Swaps in a minibinder against a Streptomyces STAS domain-containing protein

Target sequence: MTYLPTPCRVRDLPGCTMFTLPPEIDLSNATAVFDAVATAVHARGDRLAMLVLDLTGTRFMDSQGARLVDDVRRLLGPRVPLRVAASPSGVPRRVLELTGVRRDVPVYDDASQARSA

Starting binder, 75 residues: SEEELKRIIRQVANATPEQLIFYLIELEVFIEQNPELRRQYRKELKEVMEKVKGKVLDELTRRQYEKVLKEIDKP

The two are predicted to dock like this:
Amino acid sequence: MTYLPTPCRVRDLPGCTMFTLPPEIDLSNATAVFDAVATAVHARGDRLAMLVLDLTGTRFMDSQGARLVDDVRRLLGPRVPLRVAASPSGVPRRVLELTGVRRDVPVYDDASQARSA
Amino acid sequence: SEEELKRIIRQVANATPEQLIFYLIELEVFIEQNPELRRQYRKELKEVMEKVKGKVLDELTRRQYEKVLKEIDKP
């Protein structure tokens, strides 16, 4: 069943699953975004080699967005690497630095670098 | 776009002290990327910064507030 739009997109690529996150992440959608990621992780099981969260299209996020990234890291545990793509000039990059999440999750300038690093 | 800047200005104006830093980050990023709109709206930007000055209650928010003021004042 199609649920109400969260403009998340998921793509399976060689060596990773890419999750493109919405233009804004805050209290209004953080749970729905996490649930979409968790569903995709569970559906792939052992086939999931690495997850990339693509925040390059995200224009705003607050502490709820930073918490989302950390919650995904915890969901994956040590078995599945988590990487983040976030533009060096964008809001998500600055929020992840501010909140300290950047220390626990590798952040790359774009999706291509996140995949290939 | 002008409409996006006006929305961000309203978000800053209406922010709680706890959320202000995130809207200031959004504002900084937007005016860095849109210098023509930064210059066009400089008066309005300074007005909203004065309006919210009393909501700057911690060091991280103060640093971000000062970064935005510096960006507004660029030629």

All structures here, and every gain, loss or neutral effect, were computed rather than measured.

The predicted binding call for I25V was no change. Binder I25, on helix 2, lay against target V91 and R94, and valine kept both contacts despite being one carbon shorter. Binder L60 lost its contact with target L98, at no evident cost. The starting sequence remained the working design.

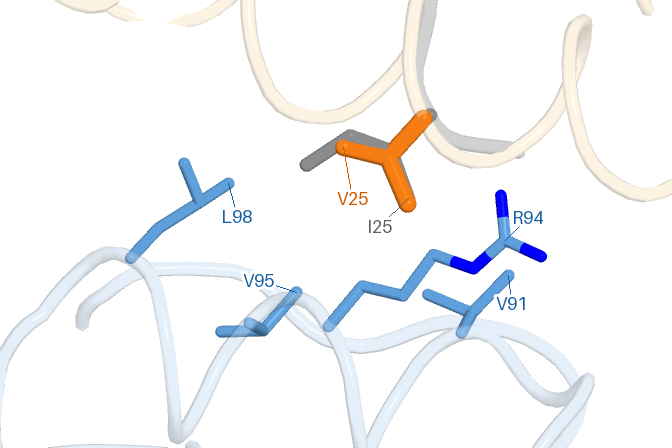
I25V beside target V91, R94, V95 and L98, with the old side chain in gray, the new one in orange and the target's residues in blue. In every panel, a dashed line is a polar contact in that particular model; the text goes by what most predictions agree on, which may be fewer bonds.

With F22Y + Y23K + I25P + D73E in place, the binder was predicted to bind much worse, and no reliable complex emerged. Binder F22 had nestled among target F60, D62, S63, V95 and L98, and Y23 had rested on target F60, while D73 had no lasting contact. A hydroxyl in that largely nonpolar site or a proline within helix 2 could each have done harm, but the design did not separate them.

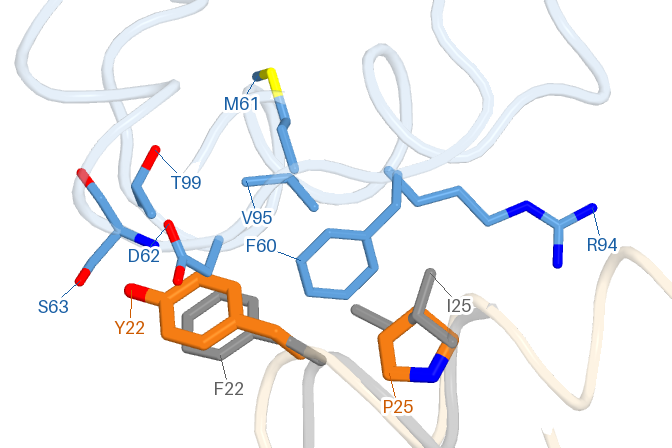
F22Y and I25P laid onto the earlier design's pose, near target F60, D62, S63, R94 and V95.

Q33D likely left complex formation unaffected. Binder Q33 only grazed S89 in a target loop, and the shorter aspartate had no consistent partner. So faint a contact apparently contributed little.

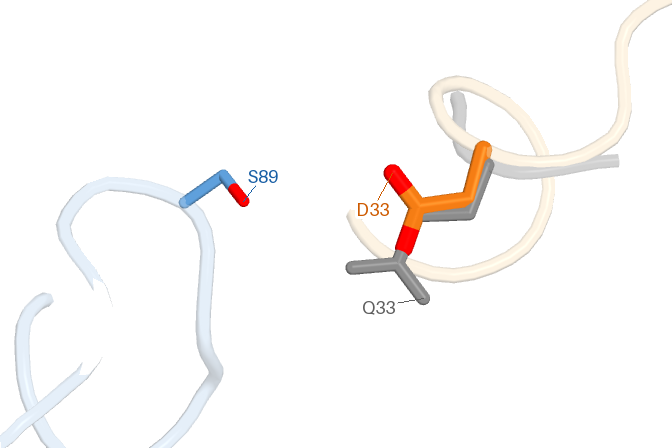
Q33D beside target S89.

The Y23W swap sharply reduced predicted affinity, and it was not kept. Tryptophan still lay against target F60, as the binder's tyrosine had, so the contacts did not explain the loss. The larger ring may have been harder to accommodate there.

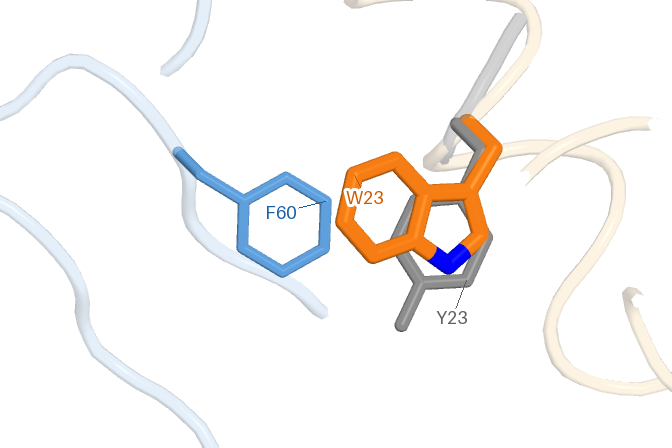
Y23W beside target F60.

The computed binding call for I21Y was a large loss. Binder I21, on helix 2, had made a nonpolar contact with target L98, and with tyrosine the binder could no longer be placed reliably. A long aromatic side chain with a polar tip probably fitted poorly where a compact aliphatic one had sat.

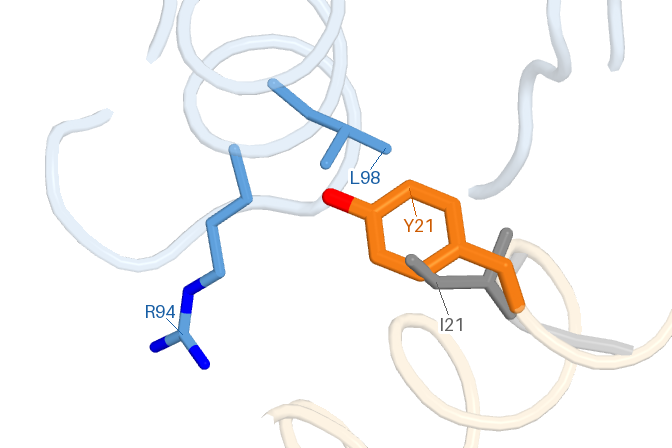
I21Y laid onto the earlier design's pose, near target R94 and L98.

Carrying E4M + I25M + E32W + L60M, the binder was expected to bind far worse. Binder E4 and E32 had formed salt bridges with target R59 and R94, respectively, and neither replacement could pair with arginine that way. The design also put flexible methionines against the target's V91 and L98, in place of I25 and L60. Its bound arrangement was uncertain, and no single swap could be blamed.

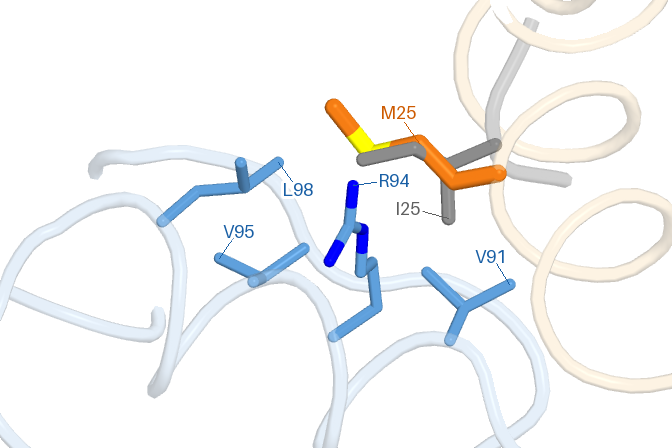
I25M beside target V91, R94, V95 and L98.

E32Y likely disfavored complex formation, and strongly. Binder E32 had paired with target R94, whereas the tyrosine design had no dependable placement on the target. The swap both removed a charge and added a bulky ring, so the lost salt bridge was not necessarily the cause.

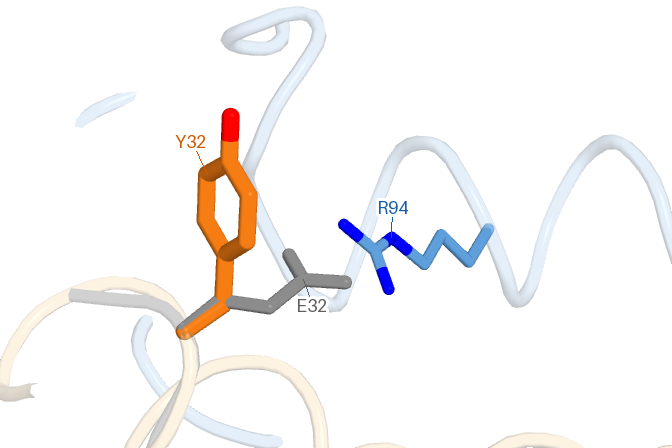
E32Y laid onto the earlier design's pose, near target R94.

The E26W swap enhanced predicted affinity, and this became the working design. Binder E26, on helix 2, had lain against target F60 and V91, nonpolar neighbors for a charged side chain. Tryptophan kept both contacts and added a hydrogen bond to the backbone of target R59. Its broad ring probably covered the patch better, while its ring NH offered a donor that glutamate lacked. The partners of target R94 also shifted: binder Q64 gained a hydrogen bond to it, V29 lost contact with it, and the E32 salt bridge disappeared. That bridge was evidently dispensable here.

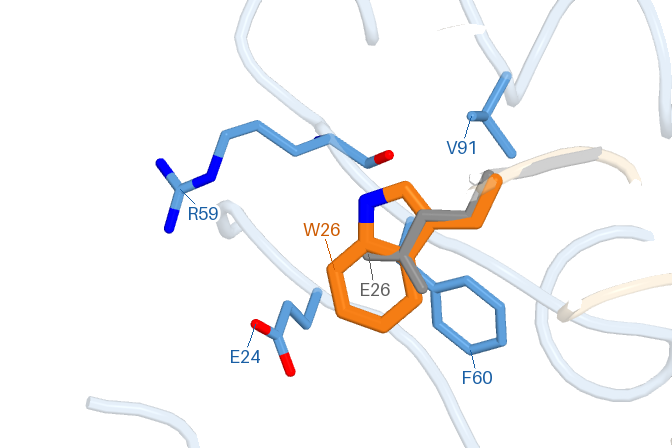
E26W among target E24, R59, F60 and V91.

The predicted binding call for Q11K + D58T + Q64E + K67R was a gain, and all four swaps joined E26W in the working design. On binder helix 4, Q64E turned the hydrogen bond with target R94 into a salt bridge. Position 67 remained a positive charge close to that same arginine, and positions 11 and 58 had no lasting target contact before or after. The new charge pair was the most plausible source of the gain, although Q64E was not tested alone.

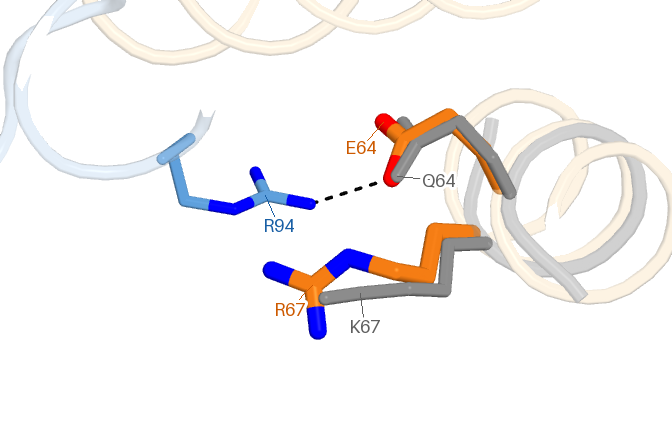
Q64E and K67R beside target R94.

With Y23K + E28D + K46R + T58D in place, the binder plausibly bound about the same in the predictions, and the working design stood. Binder K23 lay against target F60 as tyrosine had, presumably through its hydrocarbon stem, and D28 preserved the salt bridge from E28 to target R94. Binder R67 also came to rest against R94, while positions 46 and 58 made no regular contact. Position 23 thus did not seem to need a ring.

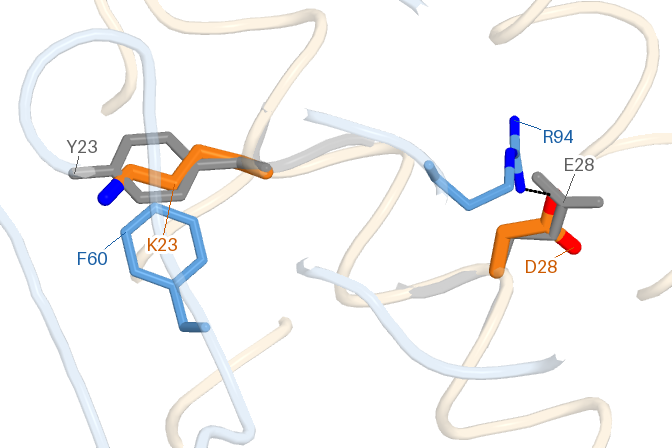
Y23K and E28D with target F60 and R94.

L60V likely made no difference to complex formation. Valine on binder helix 4 still reached target L98, as leucine had, although binder I21 lost its own contact with that residue. This part of the interface appeared to tolerate somewhat less nonpolar bulk.

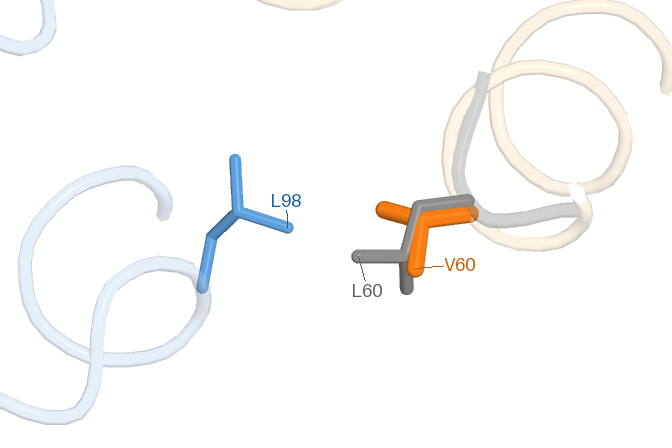
L60V beside target L98.

The L57K swap was neutral with respect to predicted affinity. Position 57 sat in a binder loop, and neither leucine nor lysine engaged the target consistently, so the added charge probably had nothing there to attract or repel.

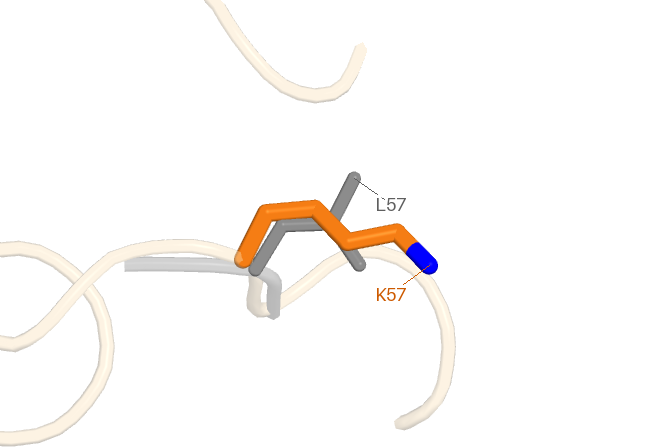
L57K, with no target residue close enough to be drawn.

The computed binding call for E4D + F22Q + E64K + R67E was a large loss, with no trustworthy bound structure. F22Q replaced the binder's ring among target F60, V95 and L98 with a polar amide. E64K put a positive charge where glutamate had paired with target R94, and E4D shortened the acid that had reached target R59. R67E removed a like charge near R94, which might have helped in isolation. The swaps at 22 and 64 were the likeliest causes, but their shares could not be told apart.

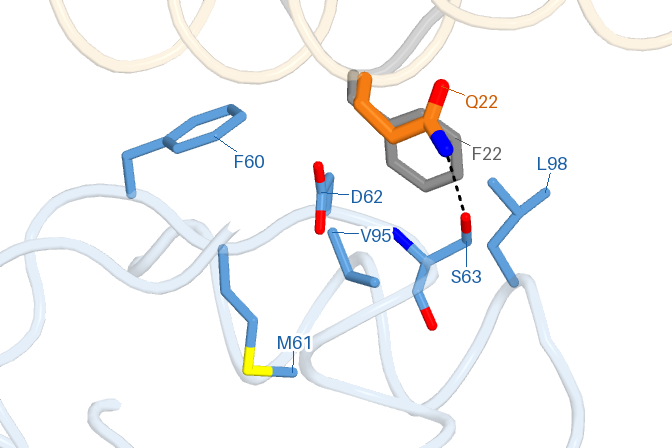
F22Q among target F60, M61, D62, S63, V95 and L98.

With Q33H in place, the binder was expected to bind about as well as the working design. Where binder Q33 had only brushed target S89, histidine rested against it and formed a hydrogen bond. The extra contact brought no clear benefit, perhaps because a hydrogen bond at the rim mostly replaces one to water.

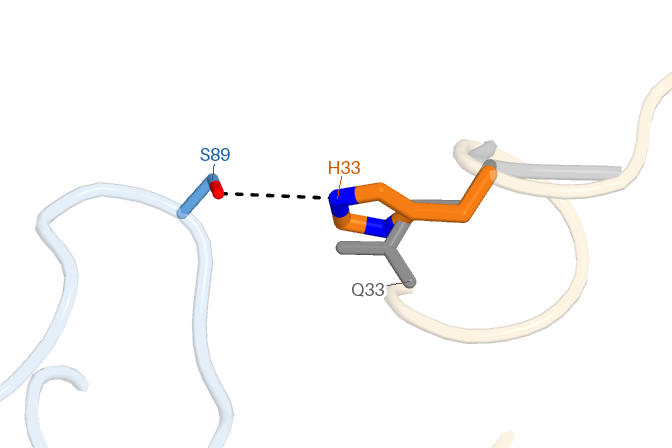
Q33H beside target S89.

R67K likely left complex formation unchanged. Either side chain on binder helix 4 placed a positive charge near target R94. Since this swap undid K67R alone, it suggested that the arginine had contributed little to the earlier four-swap gain.

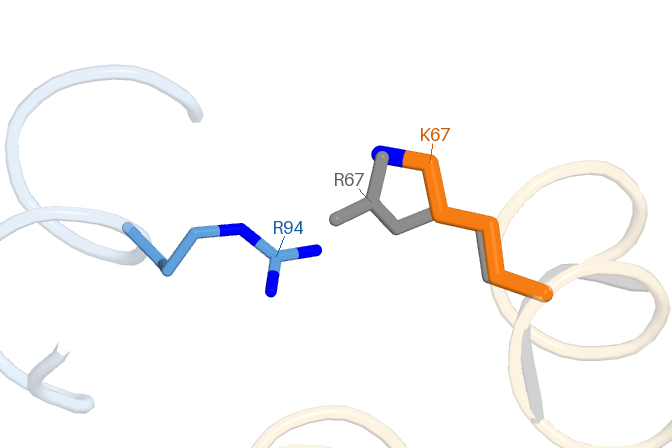
R67K beside target R94.

Together, Y23K + E32K + L60K + D73E were neutral for predicted affinity. Binder K23 and K60 maintained the contacts with target F60 and L98, respectively, probably through their aliphatic stems. Positions 32 and 73 had no lasting partner before or after, and binder E4 now lay near the like-charged target E24. With its salt bridge already gone, position 32 accepted even a charge reversal in this combination.

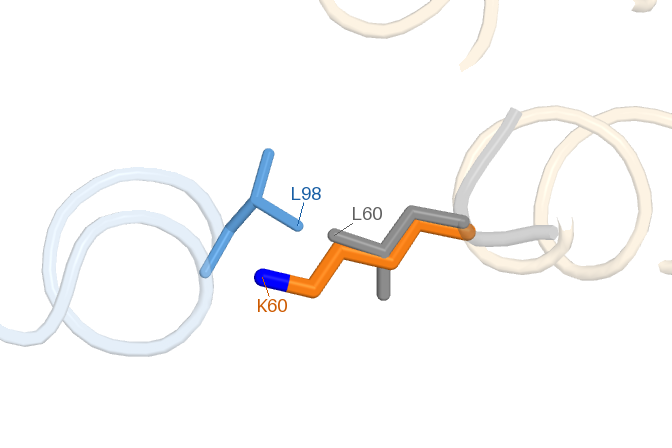
L60K beside target L98.

The predicted binding call for R7I + I21M + F22R + W26L was a large loss, and the binder's position became uncertain. In the working design, binder R7 formed a salt bridge with target E24, and I21 touched target L98. Binder W26 lay against target E24, F60 and V91 and bonded to the R59 backbone. Leucine could supply neither that bond nor as broad a surface, and F22R brought a charge into a largely nonpolar site. Either could have been costly, as could the loss of the R7 charge.

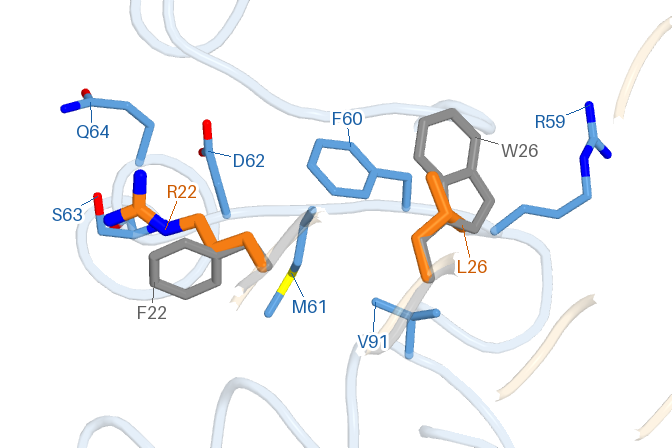
F22R and W26L laid onto the earlier design's pose, near target R59, F60, D62, S63 and V91.

With I21V in place, the binder plausibly bound the same in the predictions. Valine preserved the contact that binder I21 had made with target L98. Set beside I21Y, this suggested that the position tolerated a smaller branched side chain much better than a larger aromatic one.

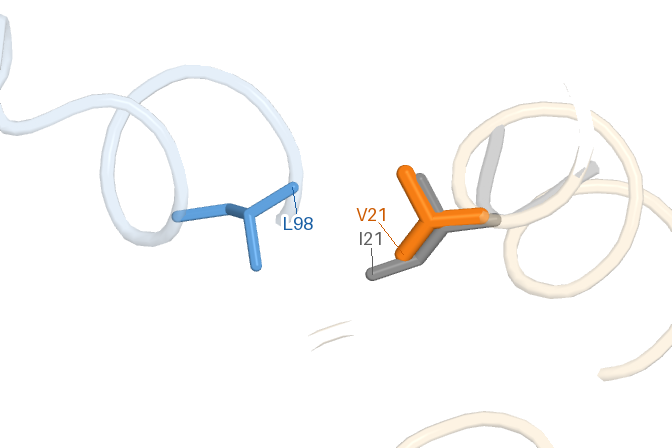
I21V beside target L98.

I21Y + I25V + W26L + V29Y likely disfavored complex formation by a wide margin, and no reliable complex was obtained. The design gave up the tryptophan at binder position 26 and put tyrosines where I21 had met target L98 and V29 had met target V91. On the starting sequence, I21Y alone had caused a large predicted loss and I25V had been neutral. I21Y might therefore have been enough, leaving the effects of W26L and V29Y unresolved.

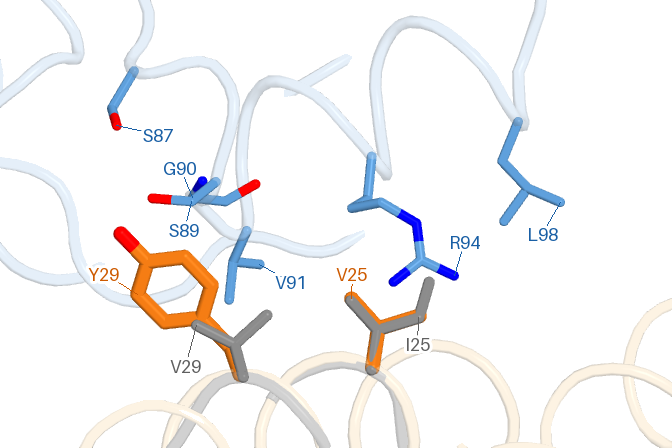
V29Y and I25V laid onto the earlier design's pose, near target S89, G90, V91, R94 and L98.

The best design overall carried Q11K + E26W + D58T + Q64E + K67R. It was predicted to bind far better than the starting binder, with a confidently modelled interface.

Final binder: SEEELKRIIRKVANATPEQLIFYLIWLEVFIEQNPELRRQYRKELKEVMEKVKGKVLTELTRREYERVLKEIDKP

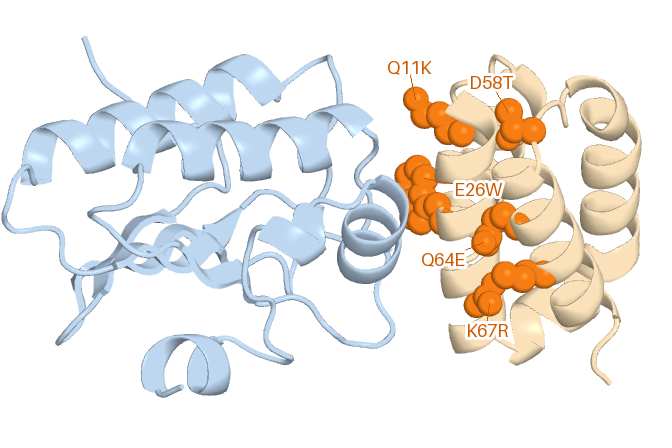
The final complex, with the target in pale blue, the binder in pale orange and the side chains that differ from the start as orange spheres.

The predictions favored a binder whose helix 2 covered the target's nonpolar surface of F60, V91, V95 and L98. Tryptophan at binder position 26, combining broad contact with a hydrogen bond to the target R59 backbone, was the only swap that gave a gain alone. Phenylalanine at 22 appeared central: every design that replaced it fared far worse, although each carried other swaps. Compact aliphatic side chains suited 21, 25 and 29, with either isoleucine or valine accepted at the first two.

Around that core, the favored design matched the target's charges, with binder E28 and E64 paired to target R94, binder E4 to target R59, and binder R7 to target E24. Binder positions 23 and 60 touched the target but accepted lysine, and the swaps tried at 33, 57 and 67 made little difference when tested singly. The predictions argued against tyrosine at 21 or 32 and tryptophan at 23, each a large loss alone. Less directly, they warned against polar or charged residues at 22, proline at 25, leucine at 26 and a positive charge at 64.